# Substitutions in a nanobody against a bacterial MmcQ/YjbR family DNA-binding protein

Target sequence: MDQEDVRRHCLRKRGKITEEFPFDEEVLVYKVHGKIFLLTNVDELPLSMNLKCDPERAVELRERYAAVRPGYHMHKKHWNTVTADGTVPDDVLYGLIDHSYDEVVKGLPAAVRKGLESGRTPQSRNSHETPKRTLRS

Starting nanobody (VHH): QVQLVEYGGGSVQAGGYLRLSCVASGSTFGIMFMGWYRQAPGKERELVASIYIDGSTYYADSVKGRFTISRDNAKNTVYLQMNSLKPEDTAVYYCAALPFGKDADIYWGQGTQVTVSS

Predicted structure:
Amino acid sequence: MDQEDVRRHCLRKRGKITEEFPFDEEVLVYKVHGKIFLLTNVDELPLSMNLKCDPERAVELRERYAAVRPGYHMHKKHWNTVTADGTVPDDVLYGLIDHSYDEVVKGLPAAVRKGLESGRTPQSRNSHETPKRTLRS
Amino acid sequence: QVQLVEYGGGSVQAGGYLRLSCVASGSTFGIMFMGWYRQAPGKERELVASIYIDGSTYYADSVKGRFTISRDNAKNTVYLQMNSLKPEDTAVYYCAALPFGKDADIYWGQGTQVTVSS
């Protein structure tokens, strides 16, 4: 996973997604409706991301993966620093980005959050689920 | 929730100096970044200078060598010393901060006017 993989994954999220350098030329932030869900230093190797996380899940992830640490210069209860150093599978890393996005969306104004949630189709990623059909279709 | 209040704006002649300050209140957490943006009439808001909690600084090319940013972490205050002011520096100056919060929100001040006469 590299910076372009992260960018592509973030930009295809639902909602008003922006990518910005708000304070320098190095720290890139991804926002959903103005709220940051991912911070990364584009010059840092290996790739490292600050991601929001449910507090209980954050503790469990830090125990499981050495590459997951308390958020660097972030609220340590709610944020992890996650390093793409090859010790965490990429599908897990994408899942942590998704989780961060979801945690931030929970904090959006109710009208905005409902617009994002009601626009979702049933879980298309769940291939073992049989779609419901109407009698004529 | 963080509130930012700017001080020290005003009018000066070209070649003069001003010192801006911005006080952050309401947060019990530290602040990762503090900084200054400016917006001139008819232009987009632009980053001027910022300072990271570890003391690292960033300056836009247009102000390097003339402006100095500093912070007092104990007071959650950022300062902008503006020397050798030019008419092109005329703008509303906004304080911005990214605190260590449950949410990673960028907070903005109301702005203070800086006017540099030729």
């Amino acid at each position: 996973m590299d910076q372009e993989d992260v960018r592509r994954h973030c930009l295809r999220k639902r909602g008003k997604i922006t990518e910005e350098f708000p304070f320098d030329e190095e720290v890139l932030v991804y926002k959903v409706h103005g709220k940051i869900f991912l911070l990364t230093n584009v010059d840092e190797l290996p790739l490292s991301m600050n991601l929001k996380c449910d507090p209980e899940r954050a503790v469990e992830l830090r125990e499981r993966y050495a590459a997951v640490r308390p958020g660097y210069h972030m609220h340590k209860k709610h944020w992890n620093t996650v390093t793409a150093d090859g010790t965490v599978p990429d599908d897990v890393l994408y899942g942590l980005i998704d989780h961060s996005y979801d945690e931030v969306v929970k904090g959006l104004p109710a009208a905005v959050r409902k617009g994002l949630e009601s626009g979702r189709t049933p879980q298309s990623r769940n291939s073992h689920e049989t779609p419901k059909r109407t009698l004529r279709s | 929730q963080v509130q930012l209040v700017e001080y020290g704006g005003g009018s000066v002649q070209a070649g003069g100096y001003l010192r801006l300050s911005c006080v952050a209140s309401g947060s019990t957490f530290g602040i990762m970044f503090m900084g200054w943006y400016r917006q001139a009439p008819g232009k987009e808001r632009e980053l001027v200078a910022s300072i990271y909690i570890d003391g690292s600084t960033y300056y836009a090319d247009s102000v390097k060598g003339r402006f100095t940013i500093s912070r007092d972490n104990a007071k959650n205050t950022v300062y902008l010393q503006m020397n050798s002011l030019k008419p092109e520096d005329t703008a509303v100056y906004y304080c911005a901060a990214l605190p260590f919060g449950k949410d990673a929100d960028i907070y903005w001040g109301q702005g203070t006017q800086v006017t540099v006469s030729s």

The site combines target strand residues, including V27, K35, I36, K52 and W79, with loop stretches at P22 to E25 and Y72 to H78. The nanobody meets it with all three CDRs and part of its framework. Numbering is sequential along each chain, with no antibody scheme, and every substitution is in the nanobody.

All structures and outcomes here come from a structure prediction model, and no binding has been measured. Each variant is made from the running best, initially the starting nanobody, and compared with it.

## F29Y/L98K/D105I

This variant is far inferior by the score. Originally, F29 in CDR1 touches target H75, while in CDR3, L98 lies against target F23 and I36, and D105 forms a salt bridge with target K35. The variant cannot be placed reliably. Putting a charge in a hydrophobic contact and removing a salt bridge could both hurt, but their effects cannot be separated.

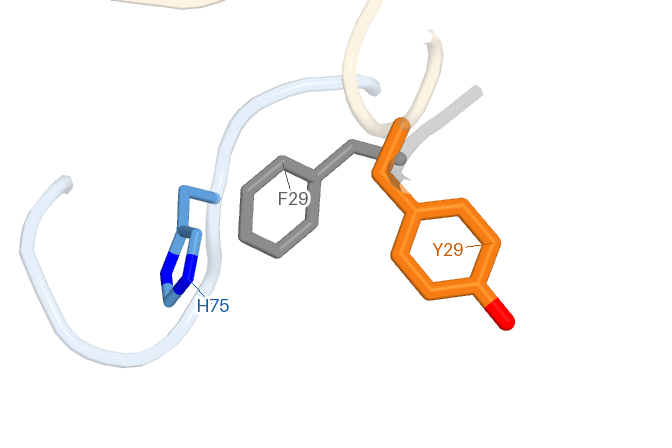
F29Y near target H75, overlaid on the earlier pose, with the old side chain gray, the new one orange and target residues blue. The close-ups each come from a single predicted structure, whose polar contacts are dashed; the text follows the consensus of the predictions, so the two can differ.

## D103N

By the score, D103N is inferior by a wide margin. D103 in CDR3 pairs with target K52, and with asparagine there, no dependable pose emerges. The two side chains are nearly the same size, so the negative charge is probably what matters.

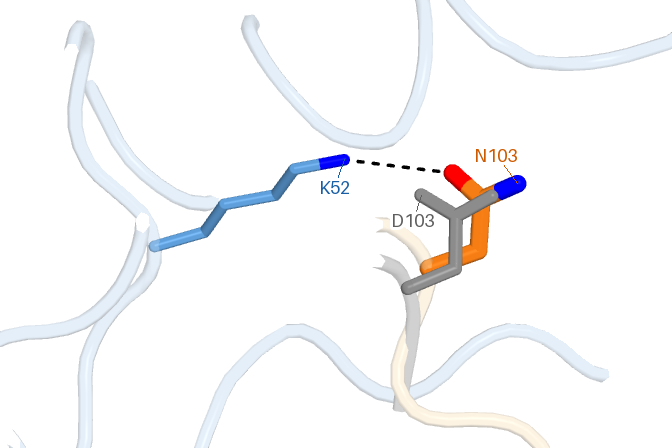
D103N with target K52.

## L98W/F100L

The pair is greatly inferior by the score. In CDR3, L98 contacts target F23 and I36, and F100 contacts target H73 and M74. The variant's position is uncertain. Tryptophan may crowd the first patch, or leucine may underfill the second.

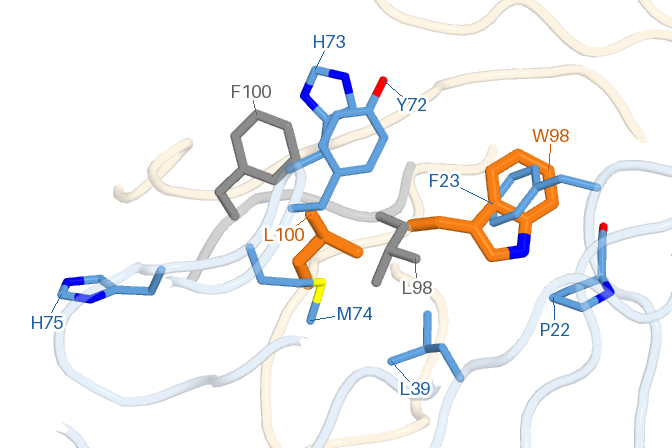
L98W/F100L overlaid on the earlier pose, with target P22, F23, L39 and Y72 to H75.

## F33N

F33N also comes out far inferior by the score. The CDR1 ring rests against target F23 and V27, and its replacement leaves no trustworthy pose. A small polar amide is presumably a poor partner for two hydrophobic side chains.

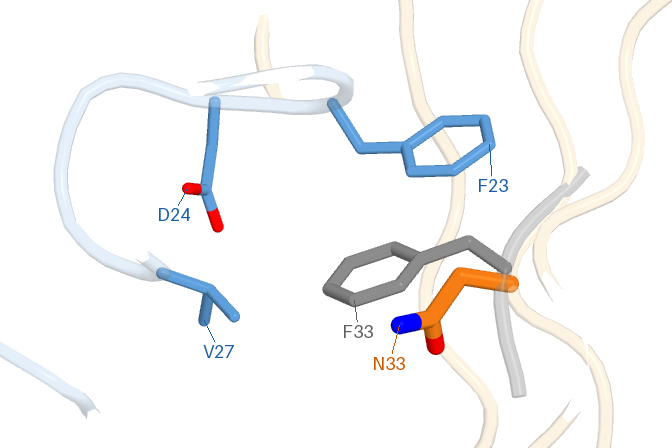
F33N with target F23, D24 and V27.

## F33A

Alanine at the same position is far inferior by the score, again without a reliable pose. It is nonpolar, so the polarity of asparagine cannot be the whole explanation. Both substitutions remove the large surface that covers target F23 and V27, which is the likelier cause.

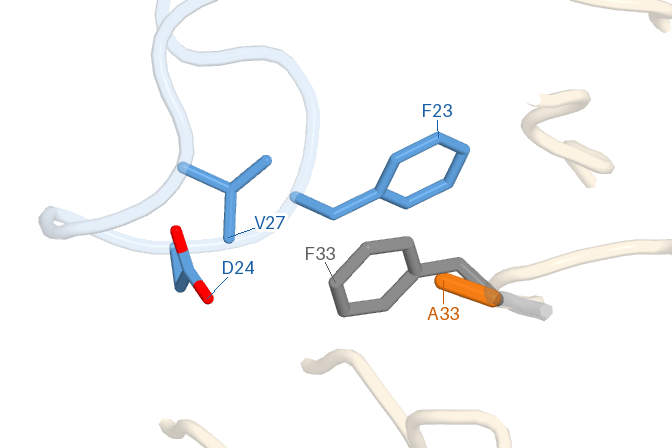
F33A with target F23, D24 and V27.

## F29T

F29T is far superior by the score and becomes the running best. The CDR1 contact with target H75 disappears, and threonine makes no consistent contact of its own, while nanobody F33 gains one with target D24. Perhaps removing the bulky ring lets CDR1 settle better. A residue that touches the target is not necessarily helping.

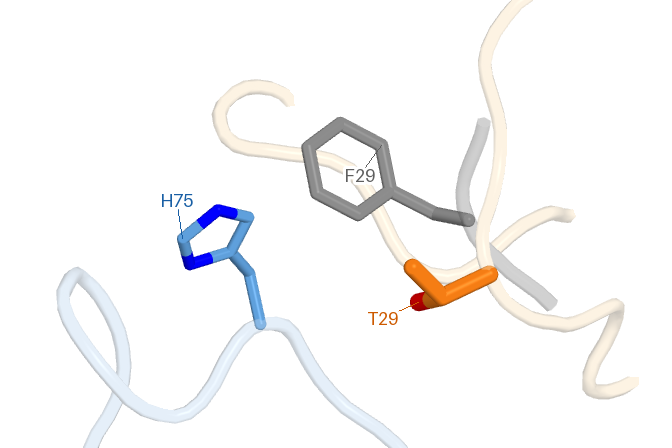
F29T with target H75.

## T29F/M32L

The score puts this variant far below the running best. Restoring F29 restores its contact with target H75. Nearby in CDR1, M32 reaches target L39, H73 and M74, whereas leucine keeps only H73. Undoing F29T could explain the drop, so this says little about M32L alone.

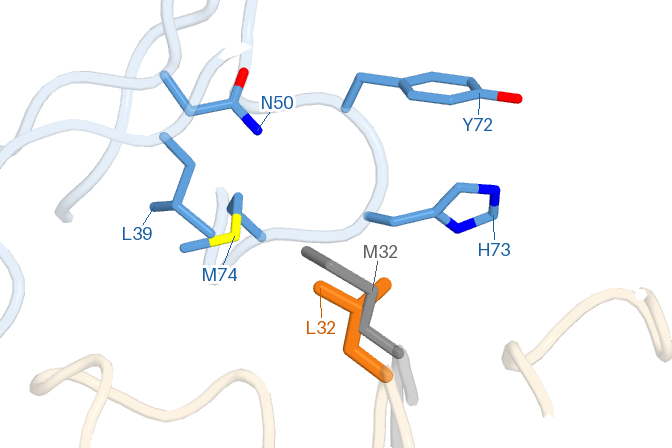
M32L with target L39, N50, Y72, H73 and M74.

## Y58F

Y58F is about level by the score and is not kept. Either ring at this CDR2 position lies against target D24 and E25, suggesting that the hydroxyl contributes little. Elsewhere, nanobody D105 loses its packing against target K35 with no evident cost.

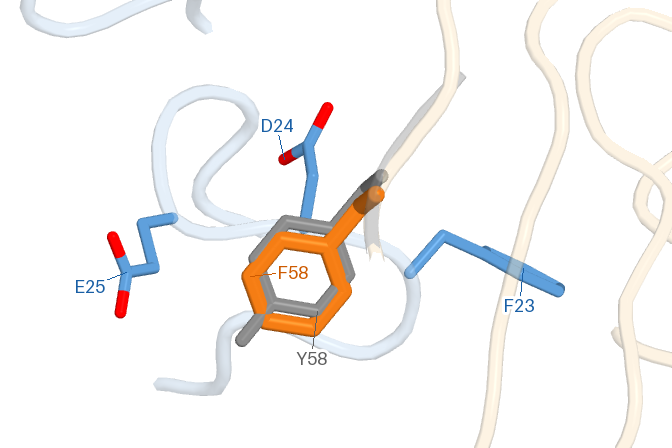
Y58F with target F23, D24 and E25.

## T28I/K102R/I106L

Together these are far inferior by the score. T28 in CDR1 has no regular target partner. In CDR3, K102 touches target H78 and hydrogen-bonds through its backbone to W79, while I106 fits against target P22, F23 and I36. Leucine branches differently and might spoil that fit, but the variant has no dependable pose and no single substitution can be blamed.

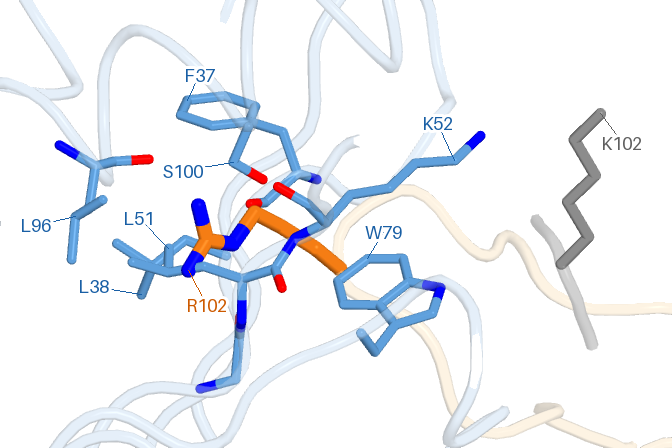
K102R overlaid on the earlier pose, with target residues including N50, K52 and W79.

## I53S/Y58K

This CDR2 pair is heavily inferior by the score. Serine only grazes target H73, which isoleucine contacts well. Lysine trades the ring's contacts with target D24 and E25 for a salt bridge to E26.

The nanobody also shifts: its Y37 gains packing and a hydrogen bond with target F23, its S50 loses both, and its F33 leaves target D24. The new salt bridge apparently cannot make up for the disruption.

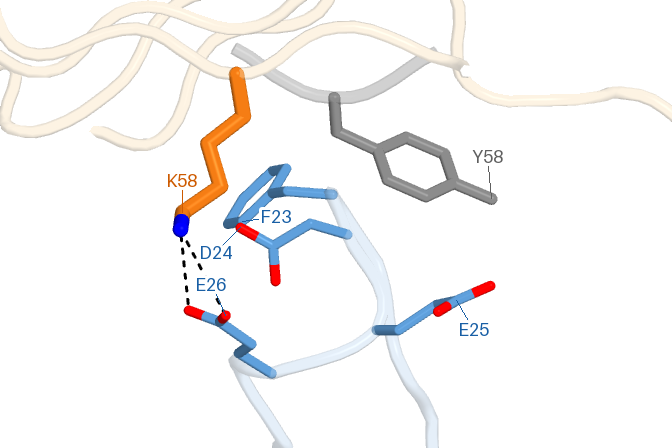
Y58K with target F23, D24, E25 and E26.

## D54L/P99R/K102R

This variant is superior by the score, and all three substitutions carry forward. In CDR2, L54 reaches target Y72, a suitable partner for a hydrophobic side chain, where aspartate had no stable contact. Position 99 in CDR3 has none before or after. R102 keeps the contacts with target H78 and W79 and adds a backbone hydrogen bond to K52.

Nanobody F100 gains target L39 and W79, plus a backbone-to-backbone hydrogen bond with H75. Meanwhile, nanobody M32 loses target L39 and H73, and nanobody Y52 loses H73. Better seating of CDR3 may contribute, though the credit belongs to the set. K102R is evidently tolerated in this company.

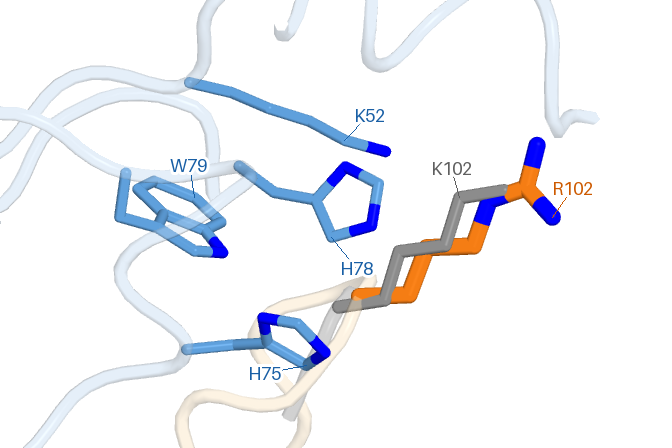
K102R with target K52, H75, H78 and W79.

## Y58M

By the score, Y58M is inferior. Methionine keeps the contact with target D24 but loses E25, although nanobody M32 regains target L39. Since phenylalanine is tolerated here, a flat ring seems to span this part of the target loop better than a flexible chain.

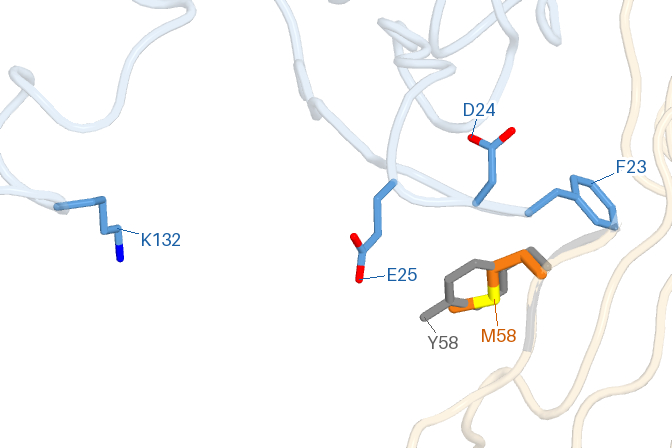
Y58M with target F23, D24, E25 and K132.

## F33M/I106W

The combination is far inferior by the score. M33 retains target F23 but gives up D24 and V27. W106 still meets target P22 and F23, yet the pose moves. Nanobody M32 picks up target L39, R102 loses its backbone bond to target W79, and D103 loses the packing and salt bridge it had by now formed with target K35. Losing the ring at 33, adding bulk at 106, or both could be responsible.

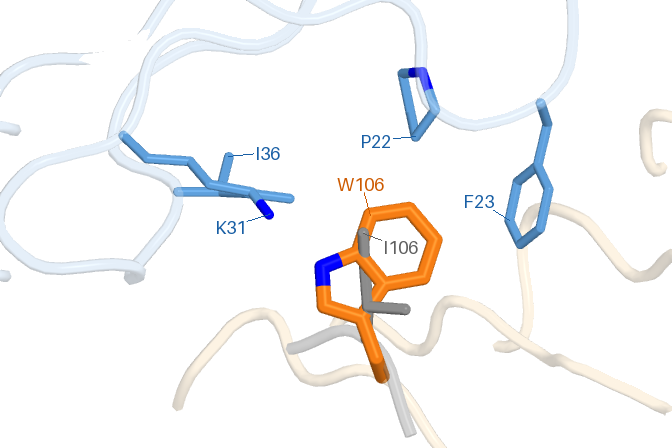
I106W with target P22, F23, K31 and I36.

## M32L/Y52H

This pair is superior by the score and becomes the running best. M32 in CDR1 contacts target M74, whereas leucine only brushes L39, Y72, H73 and M74. Neither residue at CDR2 position 52 holds a lasting contact. Nanobody L54 gains target H73, while R102 loses its backbone bond to target W79. These contacts do not clearly explain the improvement.

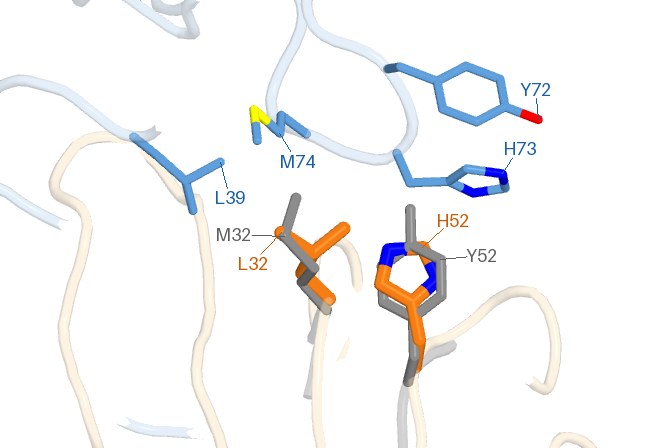
M32L/Y52H with target L39, Y72, H73 and M74.

## I53Y/L54I/A97V

The score is essentially unchanged, so the running best stays. In CDR2, Y53 touches target H73 as isoleucine does, and I54 keeps target Y72 but loses H73. In CDR3, valine at 97 skims target F23 just as alanine does. These positions appear to accept some variety among largely hydrophobic side chains.

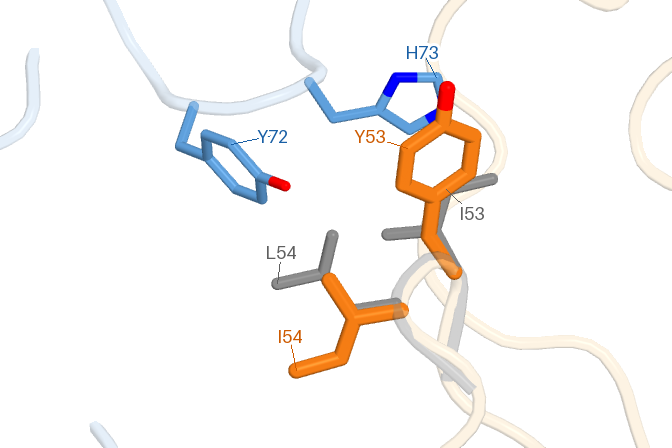
I53Y/L54I with target Y72 and H73.

## L98P/F100G

This CDR3 variant is far inferior by the score and cannot be placed with confidence. L98 contacts target F23, while F100 lies against target L39, M74 and W79 and bonds to the H75 backbone. Glycine removes the ring and loosens the loop, while proline restricts its backbone. Either could undo the fit.

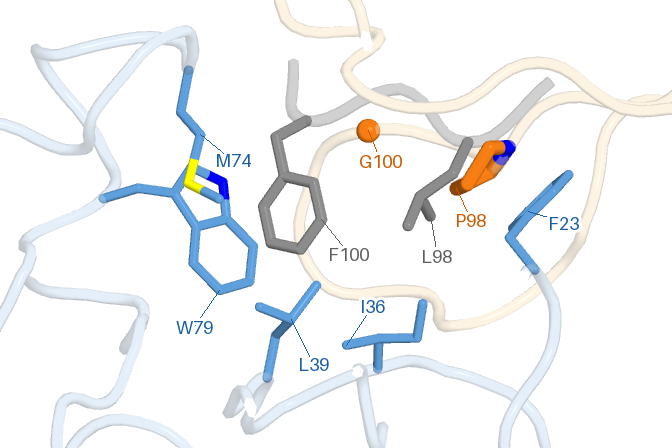
L98P/F100G overlaid on the earlier pose, with target F23, I36, L39, M74 and W79.

## The overall best design

The best design carries F29T/M32L/Y52H/D54L/P99R/K102R. It is far superior to the start by the score, and its interface is predicted with confidence.

Final sequence: QVQLVEYGGGSVQAGGYLRLSCVASGSTTGILFMGWYRQAPGKERELVASIHILGSTYYADSVKGRFTISRDNAKNTVYLQMNSLKPEDTAVYYCAALRFGRDADIYWGQGTQVTVSS

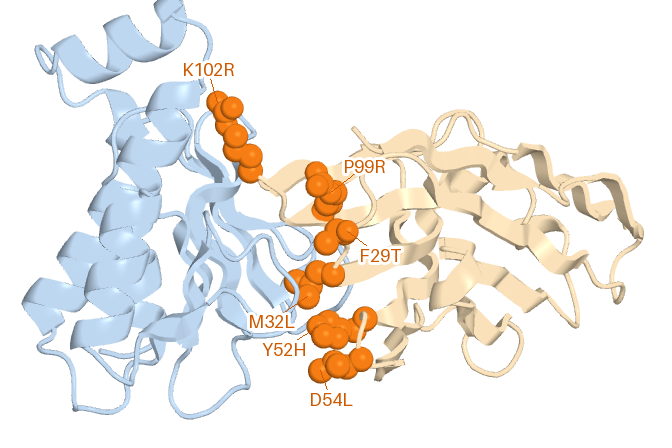
The final complex, with the target pale blue, the nanobody pale orange and side chains that differ from the start as orange spheres.

## What this target wants from a binder

The predictions favor a hydrophobic enclosure for target F23, built from nanobody F33, L47, A96, L98 and I106, with Y37 and S50 hydrogen-bonding to that target loop's backbone. Single substitutions support keeping aromatic rings at nanobody positions 33 and 58.

Across the site, the favored design places F100 against target L39, M74 and W79, A104 against I36 and W79, and hydrophobic residues at 53 and 54 against Y72 and H73. Its CDR3 backbone supplies hydrogen bonds at 100 to 102. Acidic D103 and D105 answer target K35, and D103 also pairs with K52. At nanobody position 29, threonine is favored over phenylalanine.

The predictions argue against shrinking F33, neutralizing D103 or replacing the ring at 58 with a flexible chain. Substitutions at 98, 100, 105 and 106 also look risky, although each was tested only alongside other changes.